Side-chain choices in a minibinder against FlgD

The binder covers a largely hydrophobic surface of Iodobacter FlgD, the basal-body rod modification protein, made up of helices, nearby loops and the edge of a strand. The structures and binding effects described here are a model's predictions, plausible but not measured.

Target sequence: MIPRTTINSTTDYSSINKKVDSKASAADQQQDRFLKLLVKQLQSQDPMNPMDNAATTSQMAQISSVTGIEKLNTTMQSMMASFASAQSFQAAALIGKEVLTQGNQMKFDGTKPIDARVDLPANVSNIKVTITDKNGAVVDKITLPQQAAGAAGVVWDGKLDGDKLAAAGDYFISATGVKDGKEIALNTLTWQTASSVELAKTGVNVMLSNQKTVAFSDVKQIR

Starting binder, 64 residues: SDGIPLFEELYKNGDDYYRVFKFPRNPDDPDDFLLIRIKITKDGITGSRYRLRRKGDSFIISAP

Backbone model:
Amino acid sequence: MIPRTTINSTTDYSSINKKVDSKASAADQQQDRFLKLLVKQLQSQDPMNPMDNAATTSQMAQISSVTGIEKLNTTMQSMMASFASAQSFQAAALIGKEVLTQGNQMKFDGTKPIDARVDLPANVSNIKVTITDKNGAVVDKITLPQQAAGAAGVVWDGKLDGDKLAAAGDYFISATGVKDGKEIALNTLTWQTASSVELAKTGVNVMLSNQKTVAFSDVKQIR
Amino acid sequence: SDGIPLFEELYKNGDDYYRVFKFPRNPDDPDDFLLIRIKITKDGITGSRYRLRRKGDSFIISAP
């Protein structure tokens, strides 16, 4: 009995094996069997143990043929759903990683210094960074040297006075500078963990661990 | 079950290819899926697992 292979976009699965038996090479057929076994293996994995099986990947690396890739590429020319877009899967790769985005909230663990960025326009001077606690009280002020336009680094060491460290918790960064004789507010960039990705009609959004949402296109760096 | 997918398609991003599968995750919740992405490169094949949920007119992808 030949197993049924089905493609279904949004509805309950029901299908007949319509276009399975091409004149594919032995390498194409072996790659297809390997992919199906890999999917079954991943489907059955314990969700608490995220194992990408590198040994399985290595076993099949030399079997990857141009013919198999061309067959898969031809299938992609019939792309349909927004959740299957390449941008959606690029964004999904961010889940569990830290992303640098515009924002002011920083989480201090009680020991490690925190890095952030200040977005500098050209010709800005007198750059002052202020760190506040959750109640709005100033806990530190940092002066940055004048430097080229772009994302300037800032490090808050978490110290209050003397060598006493601030309590673990949420803190907020703000920055000002002087441009053309006027004091201006400067945008800050902070690191947050990407917790999930939303695929919406308006675009692809990244949901952050501080419960804020940013557009995927607004992610500046990944670590 | 033996993992009959609701959806199976191929996508290209740069020189890499992705094969994506969507399976029911919870039979009592028609908006809750397991999403498996297979990345195909000249150096090999790797896979990733995600949870996919429908939320109104949007979809949420998260850790499985």

Each trial alters the template, the best design so far, and its substitutions are kept only if the variant ranks higher. Substituted residues always belong to the binder, and their contact partners to the target.

1. What does Ile60Lys do where isoleucine rests against target Glu198? It is predicted to weaken binding. The variant cannot be placed reliably, so no salt bridge can be assumed. Isoleucine's branched side chain may support the binder strand better than flexible lysine.

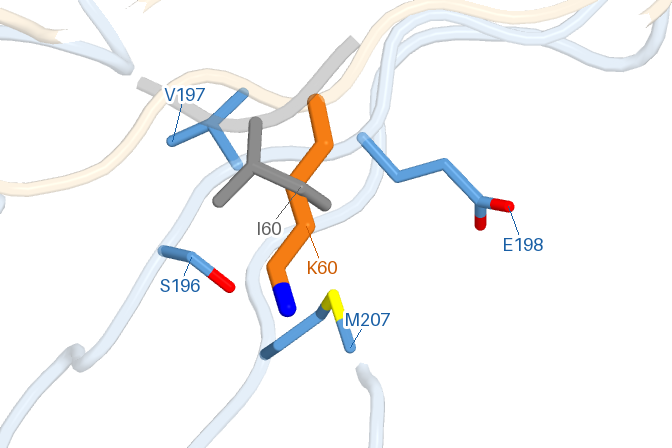
Ile60Lys beside target Ser196, Val197 and Glu198, with the old side chain gray, the new one orange and the target's residues blue. In every panel, a dashed line is a polar contact in that particular model; some don't hold up in repeat predictions, and the text doesn't count them.

2. How do Tyr11Phe and Ile61Ser fare, when Tyr11 grazes target Ala84 and Ile61 nestles among Ala92, Ile95 and Leu199, its backbone bonded to Val197? Predicted binding is much weaker. No dependable complex emerges. Small, polar serine probably suits that hydrophobic patch poorly, though neither substitution is tested alone.

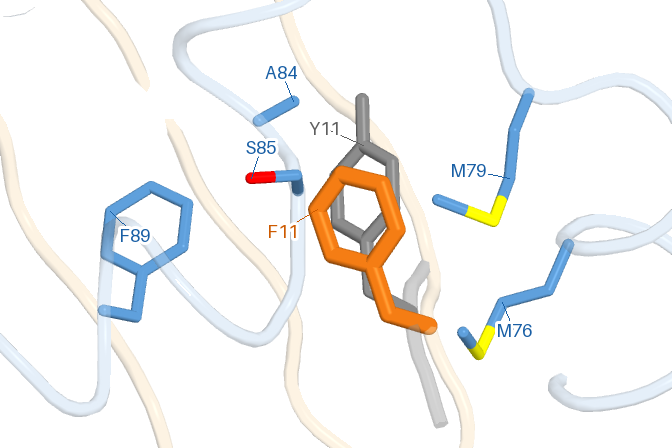
Tyr11Phe, overlaid on the earlier complex, near target Ala84, Ser85 and Phe89.

3. What follows from Leu10Phe and Arg37Ile, where Leu10 has no steady partner and Arg37 lies against target Phe89, hydrogen-bonding to its backbone? The variant ranks far higher and becomes the template. Phe10 finds no partner, while Ile37 meets Phe89 without the hydrogen bond. The binder shifts, its Tyr18 gaining target Ala86, Phe89 and Gln90 as its Leu35 leaves Phe89. A more hydrophobic setting for that ring may explain the gain, but the credit belongs to the pair.

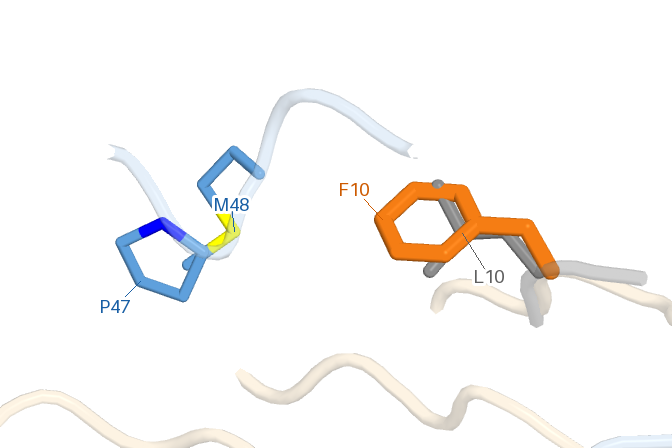
Leu10Phe near target Pro47 and Met48, with the old binder superimposed on the new complex.

4. Do Asn26Asp and Ile40Val matter, given that neither original residue consistently touches the target? The ranking hardly moves. The binder shifts and Val40 brushes target Gln31, presumably too lightly to count.

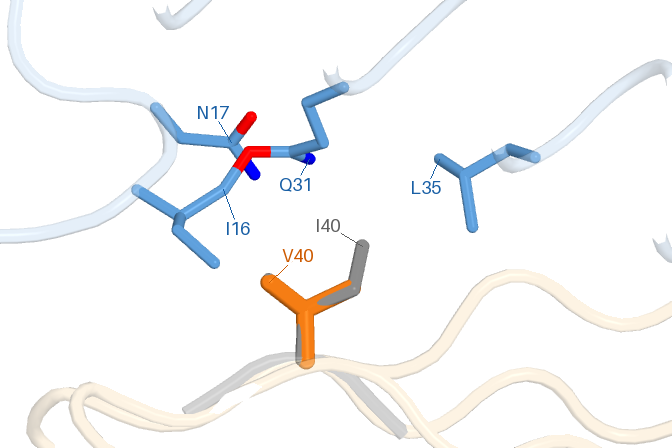
Ile40Val near target Gln31 and Leu35, with the old binder superimposed.

5. What about Lys12Leu and Arg25Ile, where Lys12 skims target Ala86 and Arg25 has no lasting contact? They are predicted to be harmless. Leu12 also skims Ala86 and Ile25 stays unengaged, so the added hydrophobic surface seems to go unused. As the binder moves, its Tyr17 hydrogen-bonds to target Gln31, but its Tyr11 loses Ala84 and Ser85 and its Tyr18 loses Gln90.

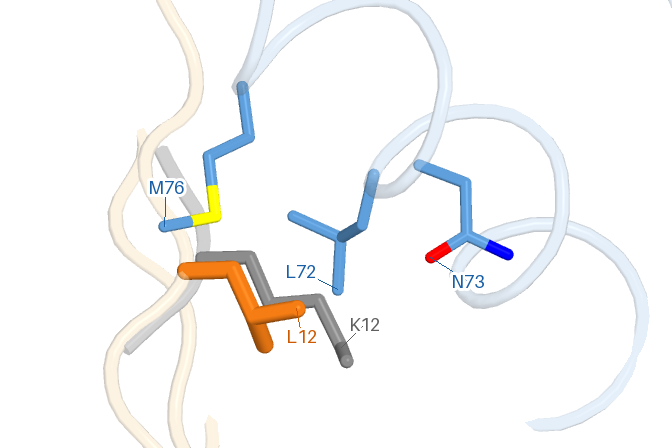
Lys12Leu near target Leu72, Asn73 and Met76, with the old binder superimposed.

6. How does the design take Thr46Ile and Ser62Ile, when Thr46 lacks a regular partner and Ser62 only brushes target Ile95, Ser195 and Ser196? The pair is expected to reduce affinity sharply. The modelled arrangement is too uncertain for contacts to explain why.

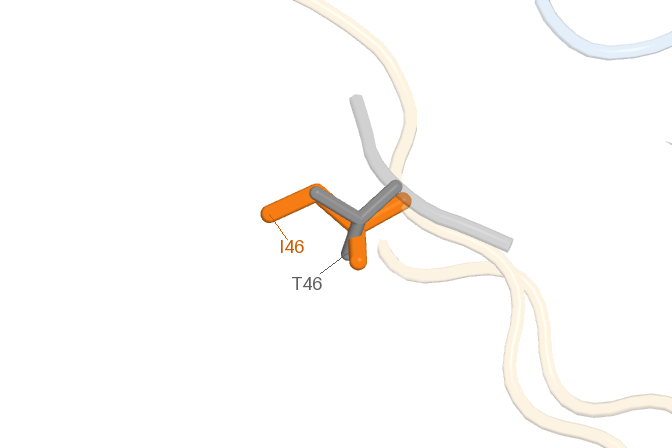
Thr46Ile, overlaid on the earlier complex, with no target residue close enough to draw.

7. What does Tyr11Met change where tyrosine spans target Ala84, Ser85, Ala86 and Phe89? Predicted binding stays about level. In a shifted complex methionine keeps only Phe89, which suggests that this hydrophobic contact matters more than the others.

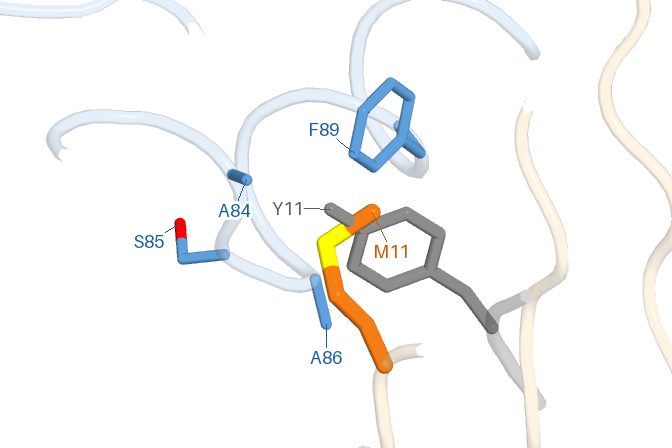
Tyr11Met with target Ala84, Ser85, Ala86 and Phe89.

8. What comes of Phe10Leu and Tyr17Ala, replacing rings with no steady hold on the target? They are predicted to strengthen binding, and both enter the template. Leu10 reaches target Pro50 and Ala17 meets Met48. Binder Phe23, Arg49 and Arg54 also gain target Ile63, Asp28 and Met79, respectively. Less bulk at one or both positions may let the binder settle into a better fit.

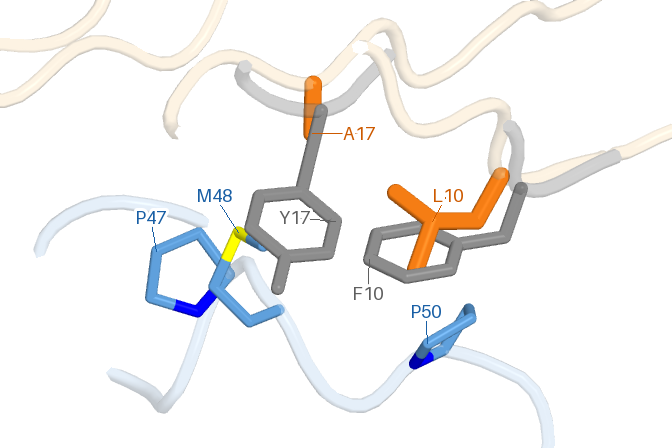
Phe10Leu and Tyr17Ala with target Pro47, Met48 and Pro50.

9. How do Phe33Gln and Tyr50Ala fare, when Phe33 leans on target Met76 and Tyr50 covers Ala92 and Ile95, hydrogen-bonding to the Ala92 backbone? The variant ranks far lower. Gln33 still meets Met76, but Ala50 loses tyrosine's contacts. The binder slides, gaining contacts at target Leu35 and Val39 and losing others at Leu42, Met48 and Ala86. The missing tyrosine is the likelier cause, though polar glutamine may also suit methionine poorly.

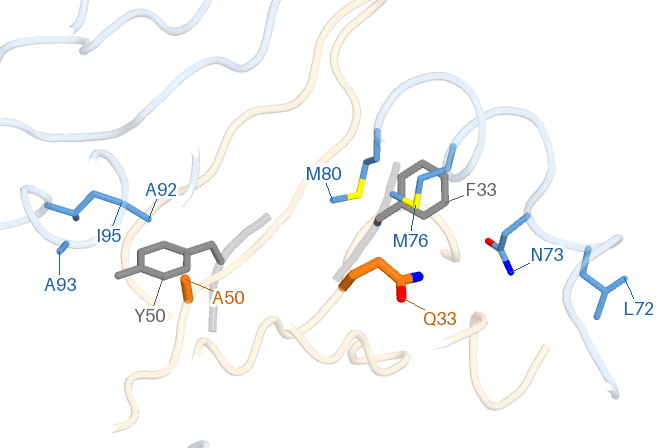
Tyr50Ala and Phe33Gln with target Met76, Ala92 and Ile95.

10. What does Ile61Leu do at the patch formed by target Ala92, Ile95 and Leu199? It is predicted to be harmful. Leucine keeps Ala92, Ile95 and the backbone bond to Val197, but loses Leu199, and the binder sits differently. Since these side chains are isomers, the patch appears to select for shape as well as hydrophobicity.

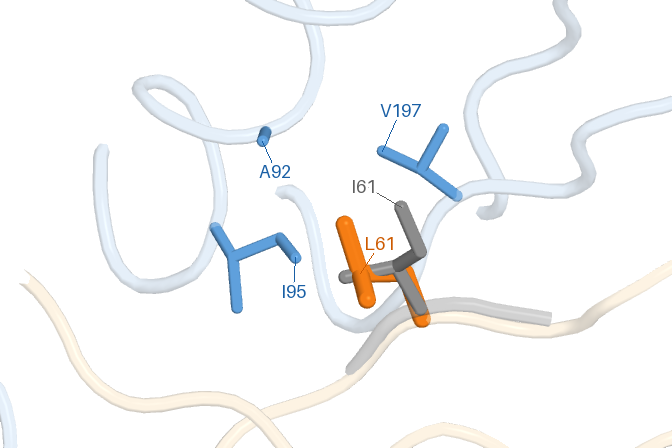
Ile61Leu near target Ala92, Ile95 and Val197, with the old binder superimposed.

11. Does Leu34His make a difference where leucine lies against target Gln31? Expected affinity is essentially unchanged. Histidine keeps the contact and adds a hydrogen bond, which may only repay the cost of shedding water from polar groups.

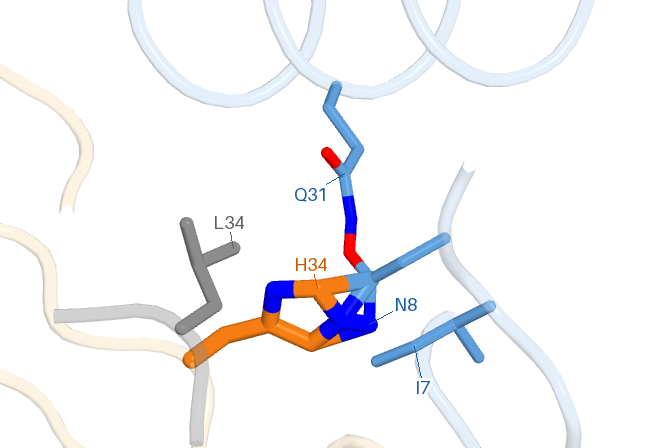
Leu34His with target Ile7, Asn8 and Gln31.

12. What happens with Ser48Leu and Ser58Lys, where Ser48 grazes target Leu35 and Ser58 touches Glu198 and Ala200, hydrogen-bonding to the glutamate? They are predicted to weaken binding greatly. The binder takes a different position, with Leu48 brushing target Leu42 and Asn53. Lys58 keeps serine's neighbours but trades the hydrogen bond for a salt bridge. Either larger side chain could be disturbing the fit by more than a charge pair can offset.

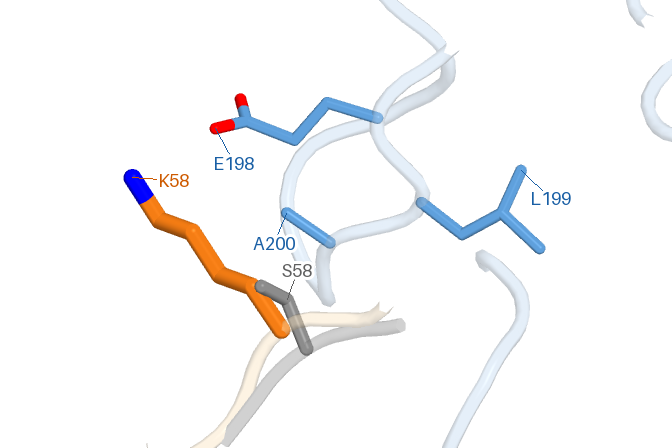
Ser58Lys near target Glu198, Leu199 and Ala200, with the old binder superimposed.

13. What is the effect of Lys22Val, where lysine rests on target Met80? It is expected to enhance affinity and joins the template. The binder shifts so that its Val22 and Phe7 meet target Met76, while its Arg19, Phe21 and Phe23 release Leu42, Met60 and Ile63, respectively. Valine favors strands and probably suits this methionine-rich surface better than a charged side chain.

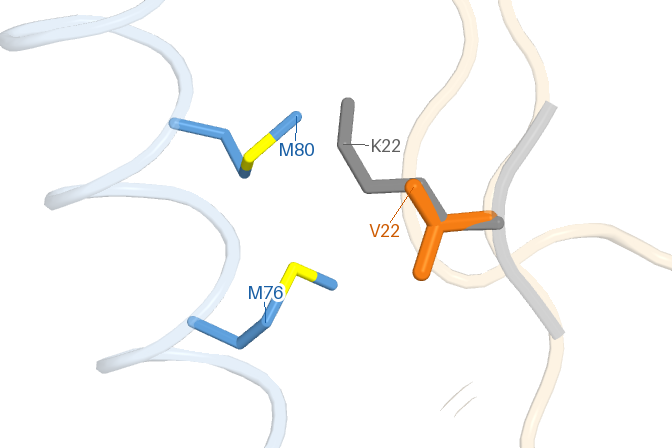
Lys22Val near target Met76 and Met80, with the old binder superimposed.

14. How do Arg49Pro and Ser62Gly fare, when Arg49 touches target Gln45 and hydrogen-bonds to its backbone, and Ser62 skims Ile95, Ser195 and Ser196? The variant ranks about level with the template. Pro49 loses Gln45, while Gly62 keeps its light contacts. Binder Leu35 gains target Phe89, and binder Tyr50 loses its hydrogen bond to Ala92. The lost bonds may be dispensable, or offset by the new packing.

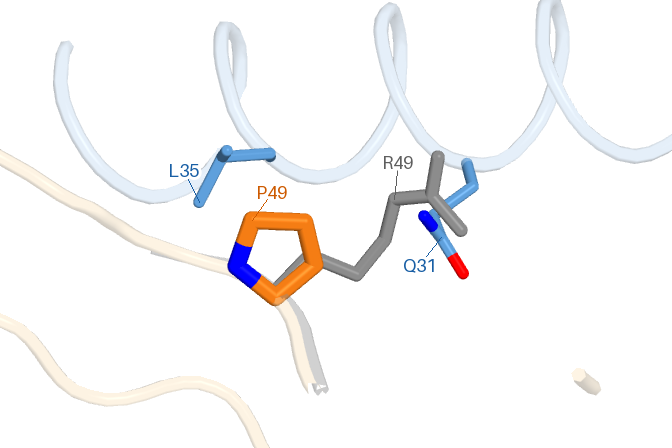
Arg49Pro near target Gln31 and Leu35, with the old binder superimposed.

15. What about Tyr18Phe and Arg25Lys, where Tyr18 covers target Ala86, Phe89 and Gln90, and Arg25 touches Met48 and forms a salt bridge with Asp46? They are predicted to be harmless. Phe18 keeps tyrosine's partners, while Lys25 loses arginine's and merely grazes Gln31 and Thr67. The shifted binder adds contacts with target Met60 and Ile63. Neither the hydroxyl nor the salt bridge seems essential.

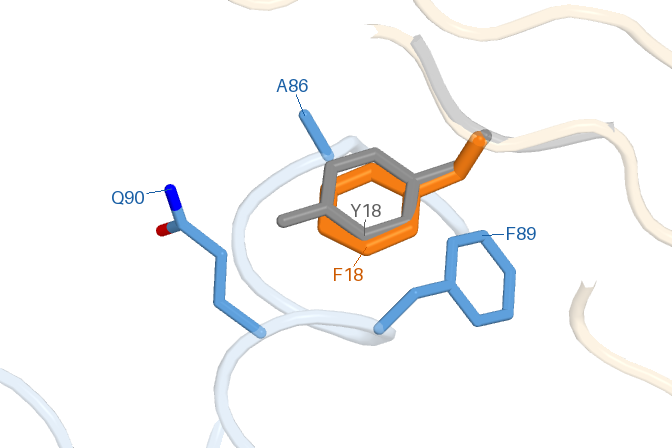
Tyr18Phe near target Ala86, Phe89 and Gln90, with the old binder superimposed.

16. What does Leu52Phe do where leucine only just reaches target Met80? Predicted binding is much the same. The ring lies against target Met76, Met80 and Leu199, and a shift brings binder Pro27 to target Gln59 and binder Leu35 to Phe89. The contacts do not explain why this extra packing earns nothing.

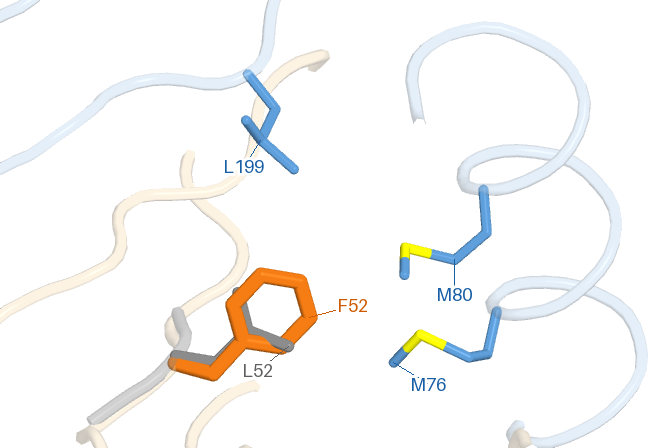
Leu52Phe with target Met76, Met80 and Leu199.

17. How does Ser62Leu fare, given serine's faint contact with target Ile95, Ser195 and Ser196? It is predicted to be neutral. Leucine only brushes Ile95 and Ser196, while binder Ile61 gains packing against target Val197 and binder Phe7 loses Met76. Bulk alone seems acceptable here, so the drop in trial 6 may reflect Thr46Ile or isoleucine's particular shape.

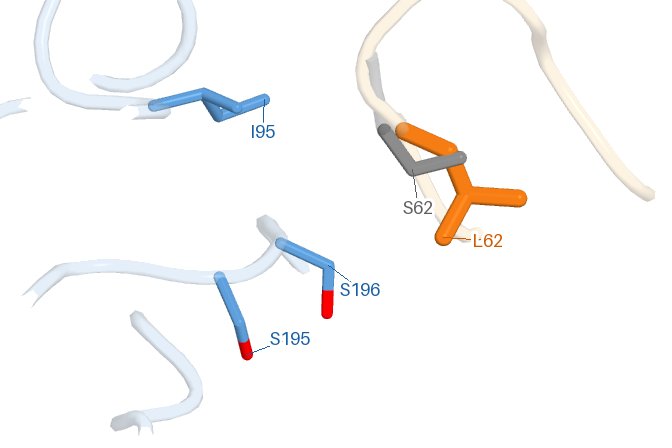
Ser62Leu with target Ile95, Ser195 and Ser196.

18. What follows from Leu6Met and Ala63Lys, where Leu6 touches target Asn73 and Met76, its backbone bonded to Gln77, and Ala63 grazes Ile95? Expected affinity changes little. Met6 reproduces leucine's contacts, as befits a similar hydrophobic residue. Lys63 lies more fully against Ile95, apparently to little effect.

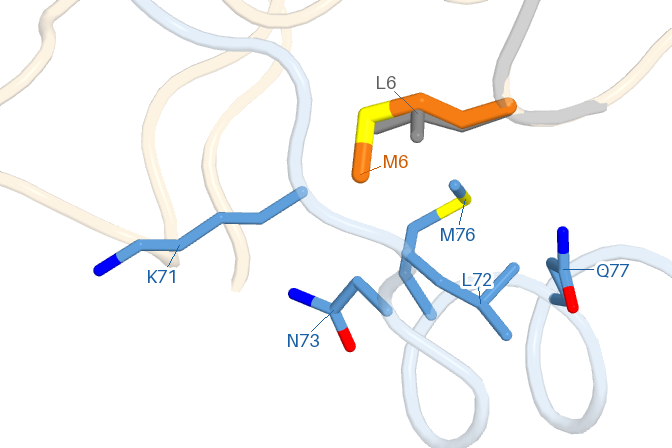
Leu6Met near target Asn73, Met76 and Gln77, with the old binder superimposed.

The best design overall comes from trial 13 and ranks far higher than the start. It carries Tyr17Ala, Lys22Val and Arg37Ile, with position 10 back at leucine.

Its sequence: SDGIPLFEELYKNGDDAYRVFVFPRNPDDPDDFLLIIIKITKDGITGSRYRLRRKGDSFIISAP

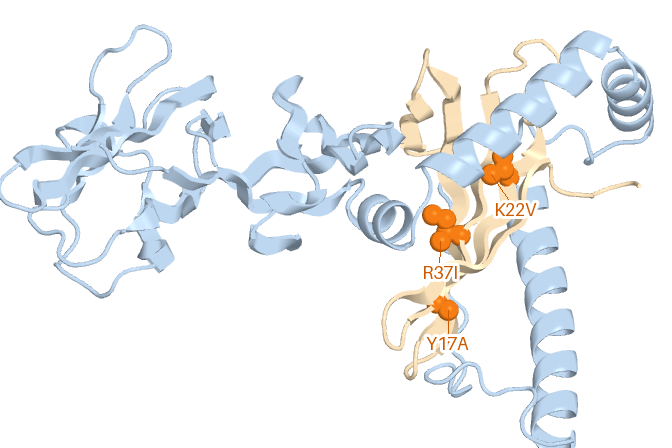
The whole final complex, with the target pale blue, the binder pale orange and side chains that differ from the start as orange spheres.

The predictions favor a binder strand that pairs with the target's strand edge, with binder Phe59 and Ile61 backbone-bonded to target Leu199 and Val197. Isoleucine is preferred at binder positions 60 and 61, and paired substitutions suggest keeping Ser58 small and Tyr50 and Phe33 aromatic.

Along the helices, they favor hydrophobic side chains: binder Val22 against target Met76, and binder Ile37, a ring at 18 and tyrosine or methionine at 11 around target Phe89. Binder Phe21, Phe23, Ile36, Ile38 and Ile45 cover the target helix from Phe34 to Gln43, though no trial tests them. Modest side chains at binder positions 10 and 17 are favored as a pair.

The choices to avoid in the binder are lysine at 22 or 60, a reshaped or polar side chain at 61, and the combinations Thr46Ile with Ser62Ile and Ser48Leu with Ser58Lys. An added hydrogen bond, salt bridge or larger ring does not by itself promise stronger predicted binding.